Scientist: The starting design is a nanobody against a Chloroflexota protein containing a type IV restriction endonuclease Mrr domain.

Target: MPSTRELCQLARQAGYEVIGEQQIRTNRWLLTLRDAEHAELLVLVQARRLVVAADVQDLAELVQLRRASRGILLVYGGTFSPAAQRTLAELPGAPLQLCGALPPAAPPAPDERIKVVAPHPIG

Nanobody: QVQLQESGGGLVQAGGSLRLSCAASGRTNIIFTMGWFRQAPGKEREFVAAIDWIRGTTNYADSVKGRFTISRDNAKNTVYLQMNSLKPEDTAVYYCAASVFYDPYAEYHYWGQGTQVTVSS

Modelled complex:
Amino acid sequence: MPSTRELCQLARQAGYEVIGEQQIRTNRWLLTLRDAEHAELLVLVQARRLVVAADVQDLAELVQLRRASRGILLVYGGTFSPAAQRTLAELPGAPLQLCGALPPAAPPAPDERIKVVAPHPIG
Amino acid sequence: QVQLQESGGGLVQAGGSLRLSCAASGRTNIIFTMGWFRQAPGKEREFVAAIDWIRGTTNYADSVKGRFTISRDNAKNTVYLQMNSLKPEDTAVYYCAASVFYDPYAEYHYWGQGTQVTVSS
């Protein structure tokens, strides 16, 4: 069972800024993070063997009501039910992901960072 | 999909007491704060009290501090407002409200139908 401190550290290690954290239950947390593009996202963490359709619906409603840019439903030590996966598929346009680990905050693309545009001709 | 049902309103003499209840049902797992608002005829709805679902932190409007007490029973998904030393200016429809934010002054997303409280002189 992870602690709130451990979850926040995992988020920072993945490159996110942690701007809020709240343990909802012994096995459930809501993290408010900022990614590398400064967009706010919600991470609903479920430390259980099986994450179900209701968890997806909860995150979808939280993202909408809190006006976050997106949401991640993170399972810790478990899996997503087929019903959870179908529920996500039935929410077109909802900016949600189901994850077993936090994806990295979007690091700069190496080619876009290395691209140096030569000065245009001096006229 | 959160439903809120208030109860306990009524008529009481000034100086008396009432206890309001609000039961939450449906998808209550996303509720972080519950509170009470009131609206007298011809006036704007105003904040009365709120309680944080996780930590139990309470907040009160200045006009009710020391007289009203908000409490919760998380096992029943219910909040209570104990109103003591009631005054005629407390006469209003009292609404239960619930928020997905832990900040008692942020937006409230779910509302009950309201219960009338009338305080006579």

How does it sit?

Colleague: Numbering each chain sequentially, its CDR1 and CDR3 loops cover the target's helical face, around Glu61, Leu62, Leu65 and Arg66. They also reach the neighboring strands, where CDR2 meets target Ile24. All structures and binding effects here are computed, not measured, and may be mistaken.

Scientist: Binder Phe32 rests against target Gln22, Ile24 and Leu30, and binder His109 against target Leu65. Would F32W with H109L hurt binding?

Colleague: Yes, it's predicted to hurt. No reliable pose emerges. Tryptophan may be too bulky there, though either substitution could be responsible.

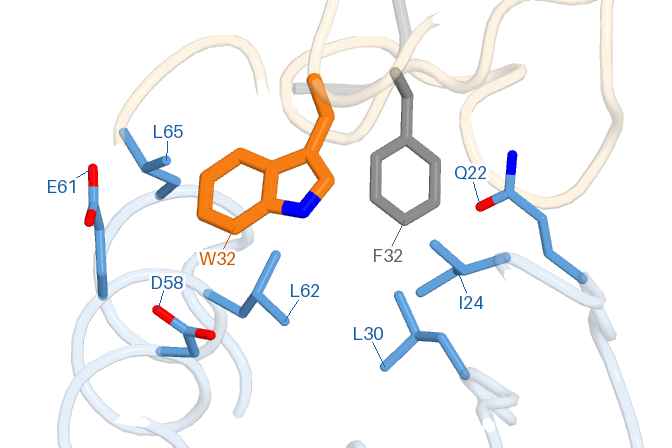
F32W near target Gln22, Ile24 and Leu30, with the old side chain gray, the new one orange and target residues blue. Throughout, dashed lines are the polar contacts of just the one model drawn; only those that persist from model to model count as bonds in the text.

Scientist: Binder Asn29 hydrogen-bonds to target Arg25, while binder Ile30 lies against target Asp58, Glu61 and Leu62. Does N29W with I30N improve on the reference, our best design so far?

Colleague: No, predicted binding declines, and the placement is uncertain. Polar asparagine may cover the target's leucine poorly, or tryptophan may crowd the loop.

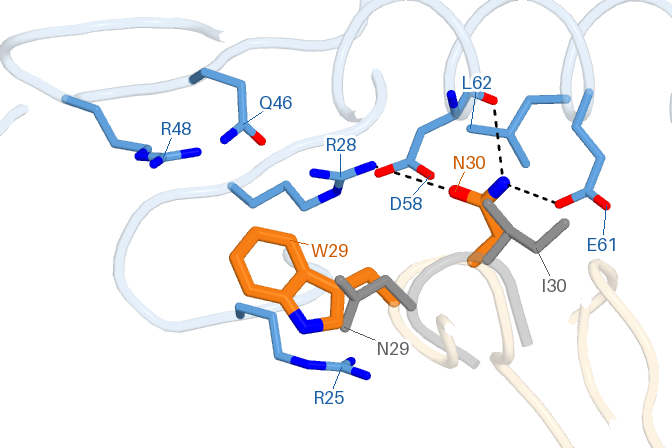
N29W and I30N near target Arg25, Asp58, Glu61 and Leu62.

Scientist: Binder Ile54 contacts target Ile24, and binder Tyr102 contacts target Gln22. Estimate the effect of I54V with Y102R.

Colleague: It likely improves binding, according to the prediction, so this mutant becomes the reference. The smaller valine just grazes target Gln23 and Ile24, and arginine still meets Gln22. Those contacts don't explain the gain.

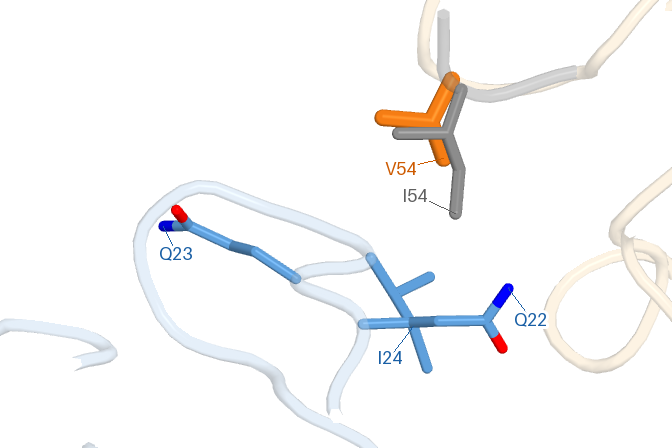
I54V near target Gln22, Gln23 and Ile24.

Scientist: Binder Tyr110 hydrogen-bonds to target Glu61 and leans on target Leu65. Is Y110P worth synthesizing alongside N29Q, which lengthens the binder's link to target Arg25?

Colleague: No, it's predicted to bind more weakly. Its pose is unresolved. Proline could distort the base of CDR3, or glutamine could overshoot its partner.

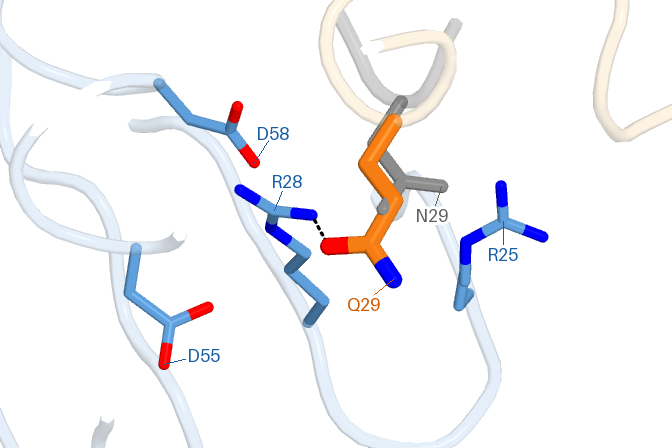
N29Q near target Arg25, Arg28 and Asp58.

Scientist: Binder Phe101 lies along target Arg66, and binder Arg102 along target Gln22. Does F101Q with R102I improve or worsen binding?

Colleague: Neither; it looks neutral in the prediction, so the reference stays. Both new residues keep those partners. Binder Val100 trades its backbone hydrogen bond to target Arg66 for close packing. Position 101 apparently can do without a ring.

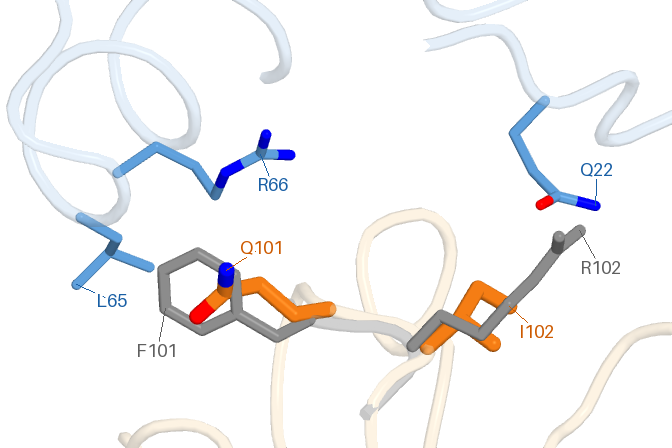
F101Q and R102I near target Gln22, Leu65 and Arg66.

Scientist: Binder Arg27 hydrogen-bonds to target Gln57 and the Ala54 backbone, and forms a salt bridge with target Asp58. Would R27K hurt, together with F32G at the contact with the target's strands?

Colleague: Yes, a large loss is predicted, with no dependable pose. Lysine keeps the charge but lacks arginine's broad hydrogen-bonding head, and glycine removes the ring entirely. Either could be costly.

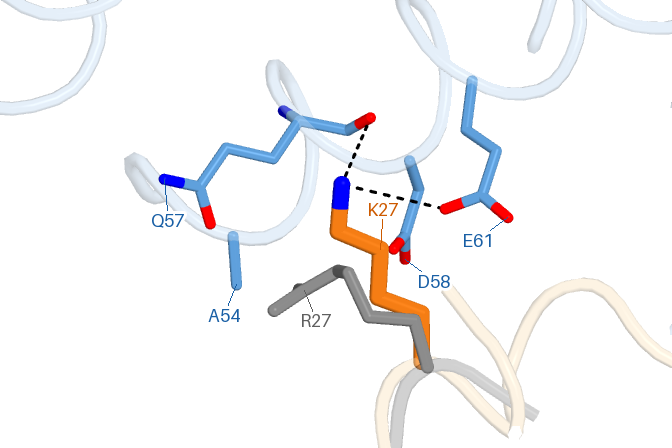
R27K near target Ala54, Gln57, Asp58 and Glu61.

Scientist: Binder Ile30 and Tyr110 both meet target Glu61, with target Leu62 and Leu65 as their respective hydrophobic partners. Does I30L with Y110W improve on the reference?

Colleague: No, predicted binding is on a par, and neither is kept. The binder's leucine retains isoleucine's contacts. Tryptophan covers target Leu65 but loses the Glu61 hydrogen bond, hinting that this bond is dispensable.

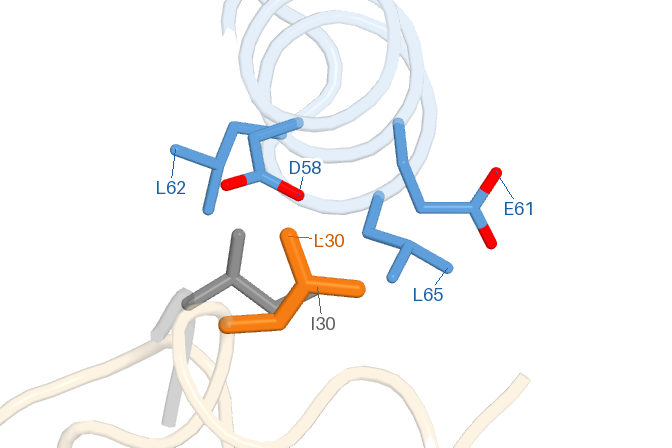
I30L near target Asp58, Glu61, Leu62 and Leu65.

Scientist: Binder Val100 touches target Leu62 and Leu65 and makes a backbone hydrogen bond to target Arg66. What's your estimate for V100D with I30D, at Leu62's other binder contact?

Colleague: It's expected to impair binding severely, and no trustworthy pose remains. Burying charges against leucines is expensive, and the aspartate at 30 would probably also repel target Asp58 and Glu61.

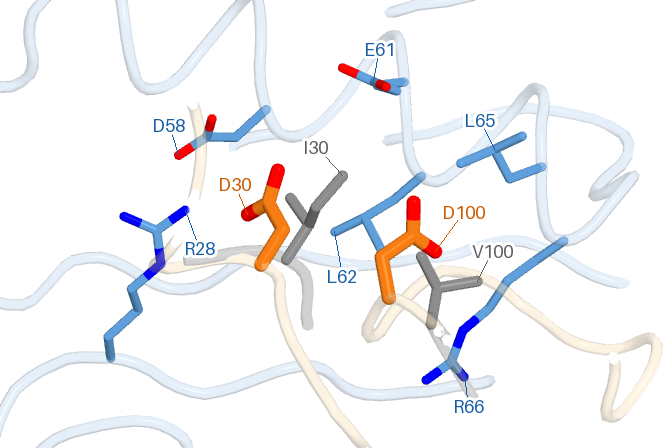
I30D and V100D, overlaid on the reference pose, near target Asp58, Glu61, Leu62 and Leu65.

Scientist: Binder Arg102 rests on target Gln22. Is R102F worth synthesizing for tighter predicted binding?

Colleague: Yes, the predicted gain is large, and it becomes the reference. Phenylalanine keeps the Gln22 contact, while binder Phe32 gives up its own. A flat ring may cover the glutamine well without the cost of stripping water from a charge. With a lone substitution, the credit is clear.

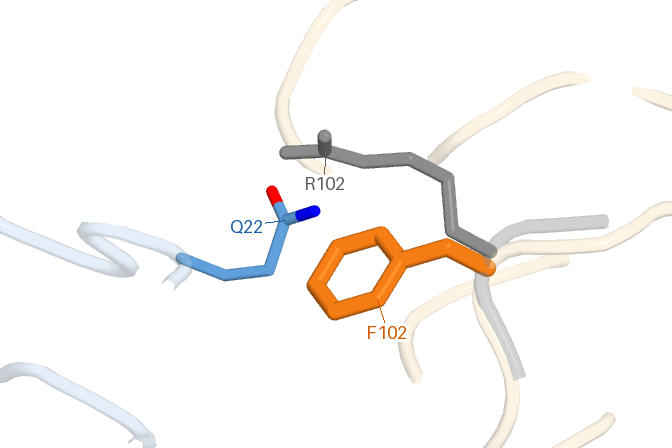
R102F beside target Gln22.

Scientist: Back to binder Asn29, bonded to target Arg25, and binder Ile30, against the target helix. Does N29Y with I30V improve or worsen binding?

Colleague: It's predicted to worsen it greatly, leaving the placement in doubt. Valine may underfill the space by target Leu62, or tyrosine may be too big. Every enlargement at 29 so far has fared poorly, though always with another substitution.

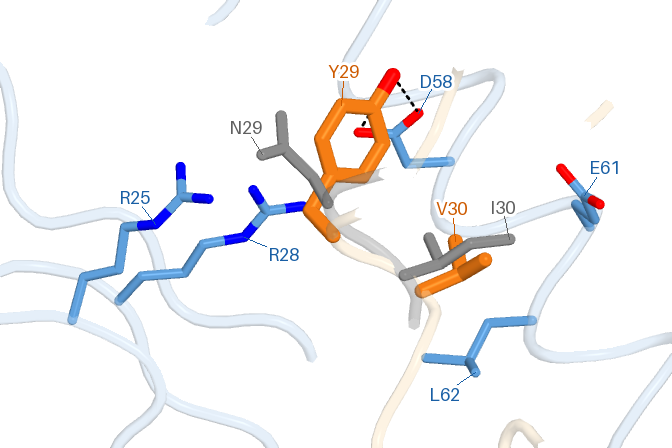
N29Y and I30V near target Arg25, Asp58, Glu61 and Leu62.

Scientist: Binder Arg55 just brushes target Gln22, where binder Phe102 sits. Would R55L with F102M hurt?

Colleague: Yes, it's predicted to hurt badly. Leucine finds no lasting contact, while methionine still meets Gln22. A flexible chain may replace the ring poorly, but R55L could contribute too.

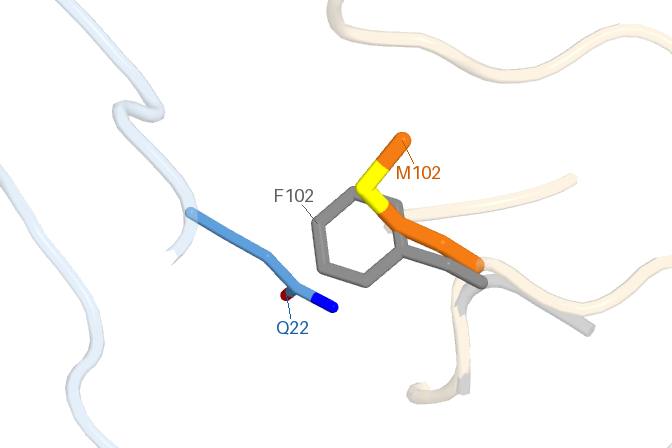
F102M beside target Gln22.

Scientist: Binder Asn29 still bonds to target Arg25, and binder Phe101 lies along target Arg66. Compared with the reference, is N29S with F101E expected to bind better?

Colleague: Yes, predicted binding improves, making this the new reference. Serine hydrogen-bonds to target Asp58 instead of Arg25. Glutamate stays against Arg66 and adds a salt bridge. A short hydroxyl and a complementary charge both plausibly help, but their effects can't be separated.

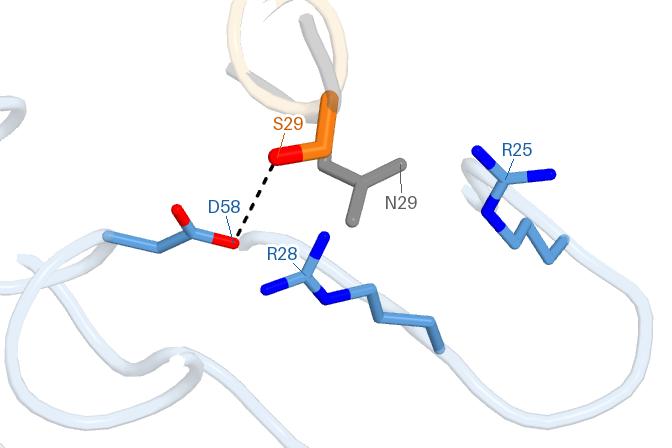
N29S near target Arg25, Arg28 and Asp58.

Scientist: Binder Arg27 now forms salt bridges with target Asp58 and Glu61, besides its hydrogen bonds, and binder Arg55 skims target Gln22. Estimate R27H with R55W.

Colleague: It likely impairs binding sharply, going by the prediction, with no convincing pose. Histidine is shorter and mostly uncharged, so it probably can't sustain that network. The bulky tryptophan may also interfere.

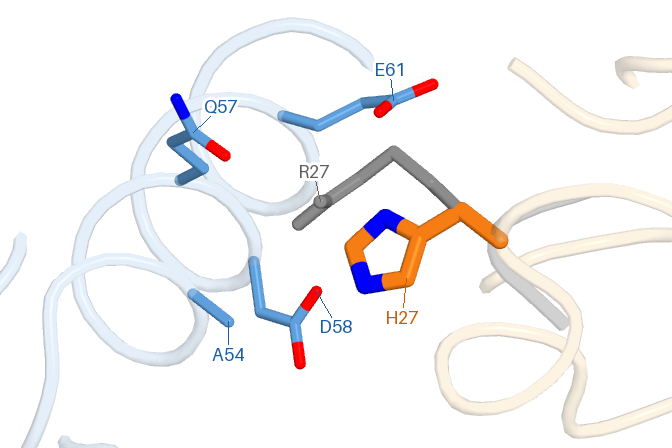
R27H, overlaid on the reference pose, near target Ala54, Gln57, Asp58 and Glu61.

Scientist: Binder Tyr110 retains its contacts with target Glu61 and Leu65. Is Y110T worth making?

Colleague: Probably not; predicted binding looks unchanged, so tyrosine stays. Threonine makes no persistent target contact, which suggests that tyrosine's contacts contribute little.

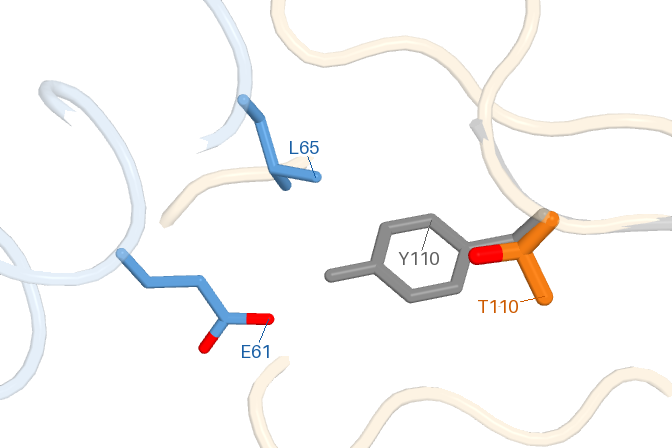
Y110T near target Glu61 and Leu65.

Scientist: Binder Phe32 now touches target Ile24, Leu30 and Leu62. Does F32P improve or worsen binding when paired with Y110L, beside target Glu61 and Leu65?

Colleague: The prediction is much worse, without a settled pose. Since position 110 tolerates threonine, proline is the likelier cause: it removes the ring from a hydrophobic patch and constrains the backbone. Leucine isn't cleared, though.

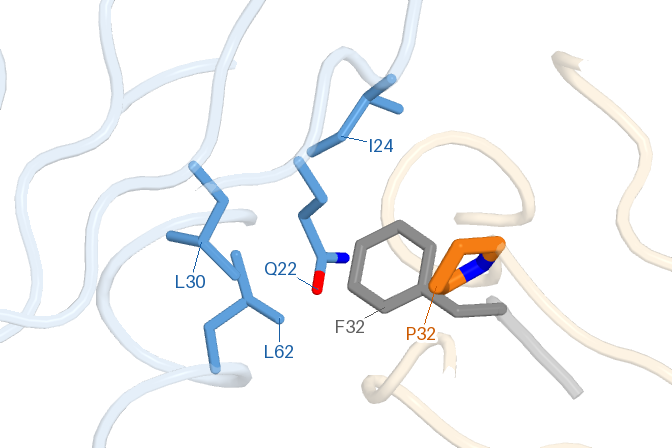
F32P near target Ile24, Leu30 and Leu62.

Scientist: Which design comes out best overall?

Colleague: The one carrying N29S, I54V, F101E and Y102F relative to the start. It has a confidently modelled interface and far better predicted binding.

Final sequence: QVQLQESGGGLVQAGGSLRLSCAASGRTSIIFTMGWFRQAPGKEREFVAAIDWVRGTTNYADSVKGRFTISRDNAKNTVYLQMNSLKPEDTAVYYCAASVEFDPYAEYHYWGQGTQVTVSS

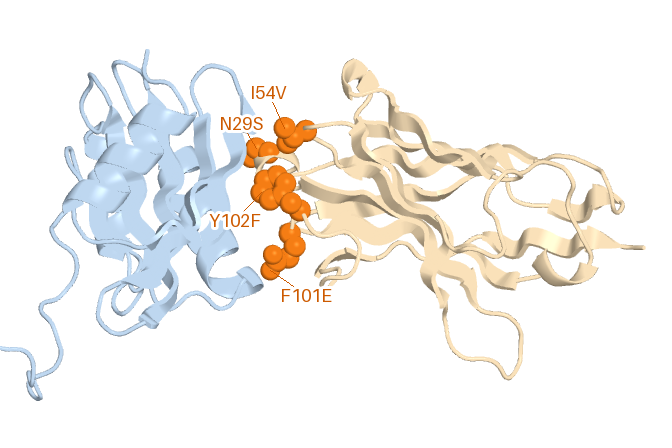
The final complex, with the target pale blue, the binder pale orange and side chains differing from the start as orange spheres.

Scientist: So what does this target want from a binder?

Colleague: The predictions favor a hydrophobic center with matched charges around it. Binder Ile30, Phe32 and Val100 cover the patch formed by target Ile24, Leu30, Leu62 and Leu65, and leucine also seems acceptable at 30. Binder Arg27 and Ser29 engage the acidic side around target Asp58 and Glu61, while binder Glu101 and Glu107 pair with target Arg66 and Arg67. The clearest single preference is phenylalanine over arginine at binder position 102, against target Gln22, whereas position 110 looks forgiving.

The warnings all come from paired substitutions, so they are less certain. The predictions argue against replacing binder Arg27 or Phe32, enlarging position 29, shrinking Ile30, or putting polar or acidic side chains against the target's leucines.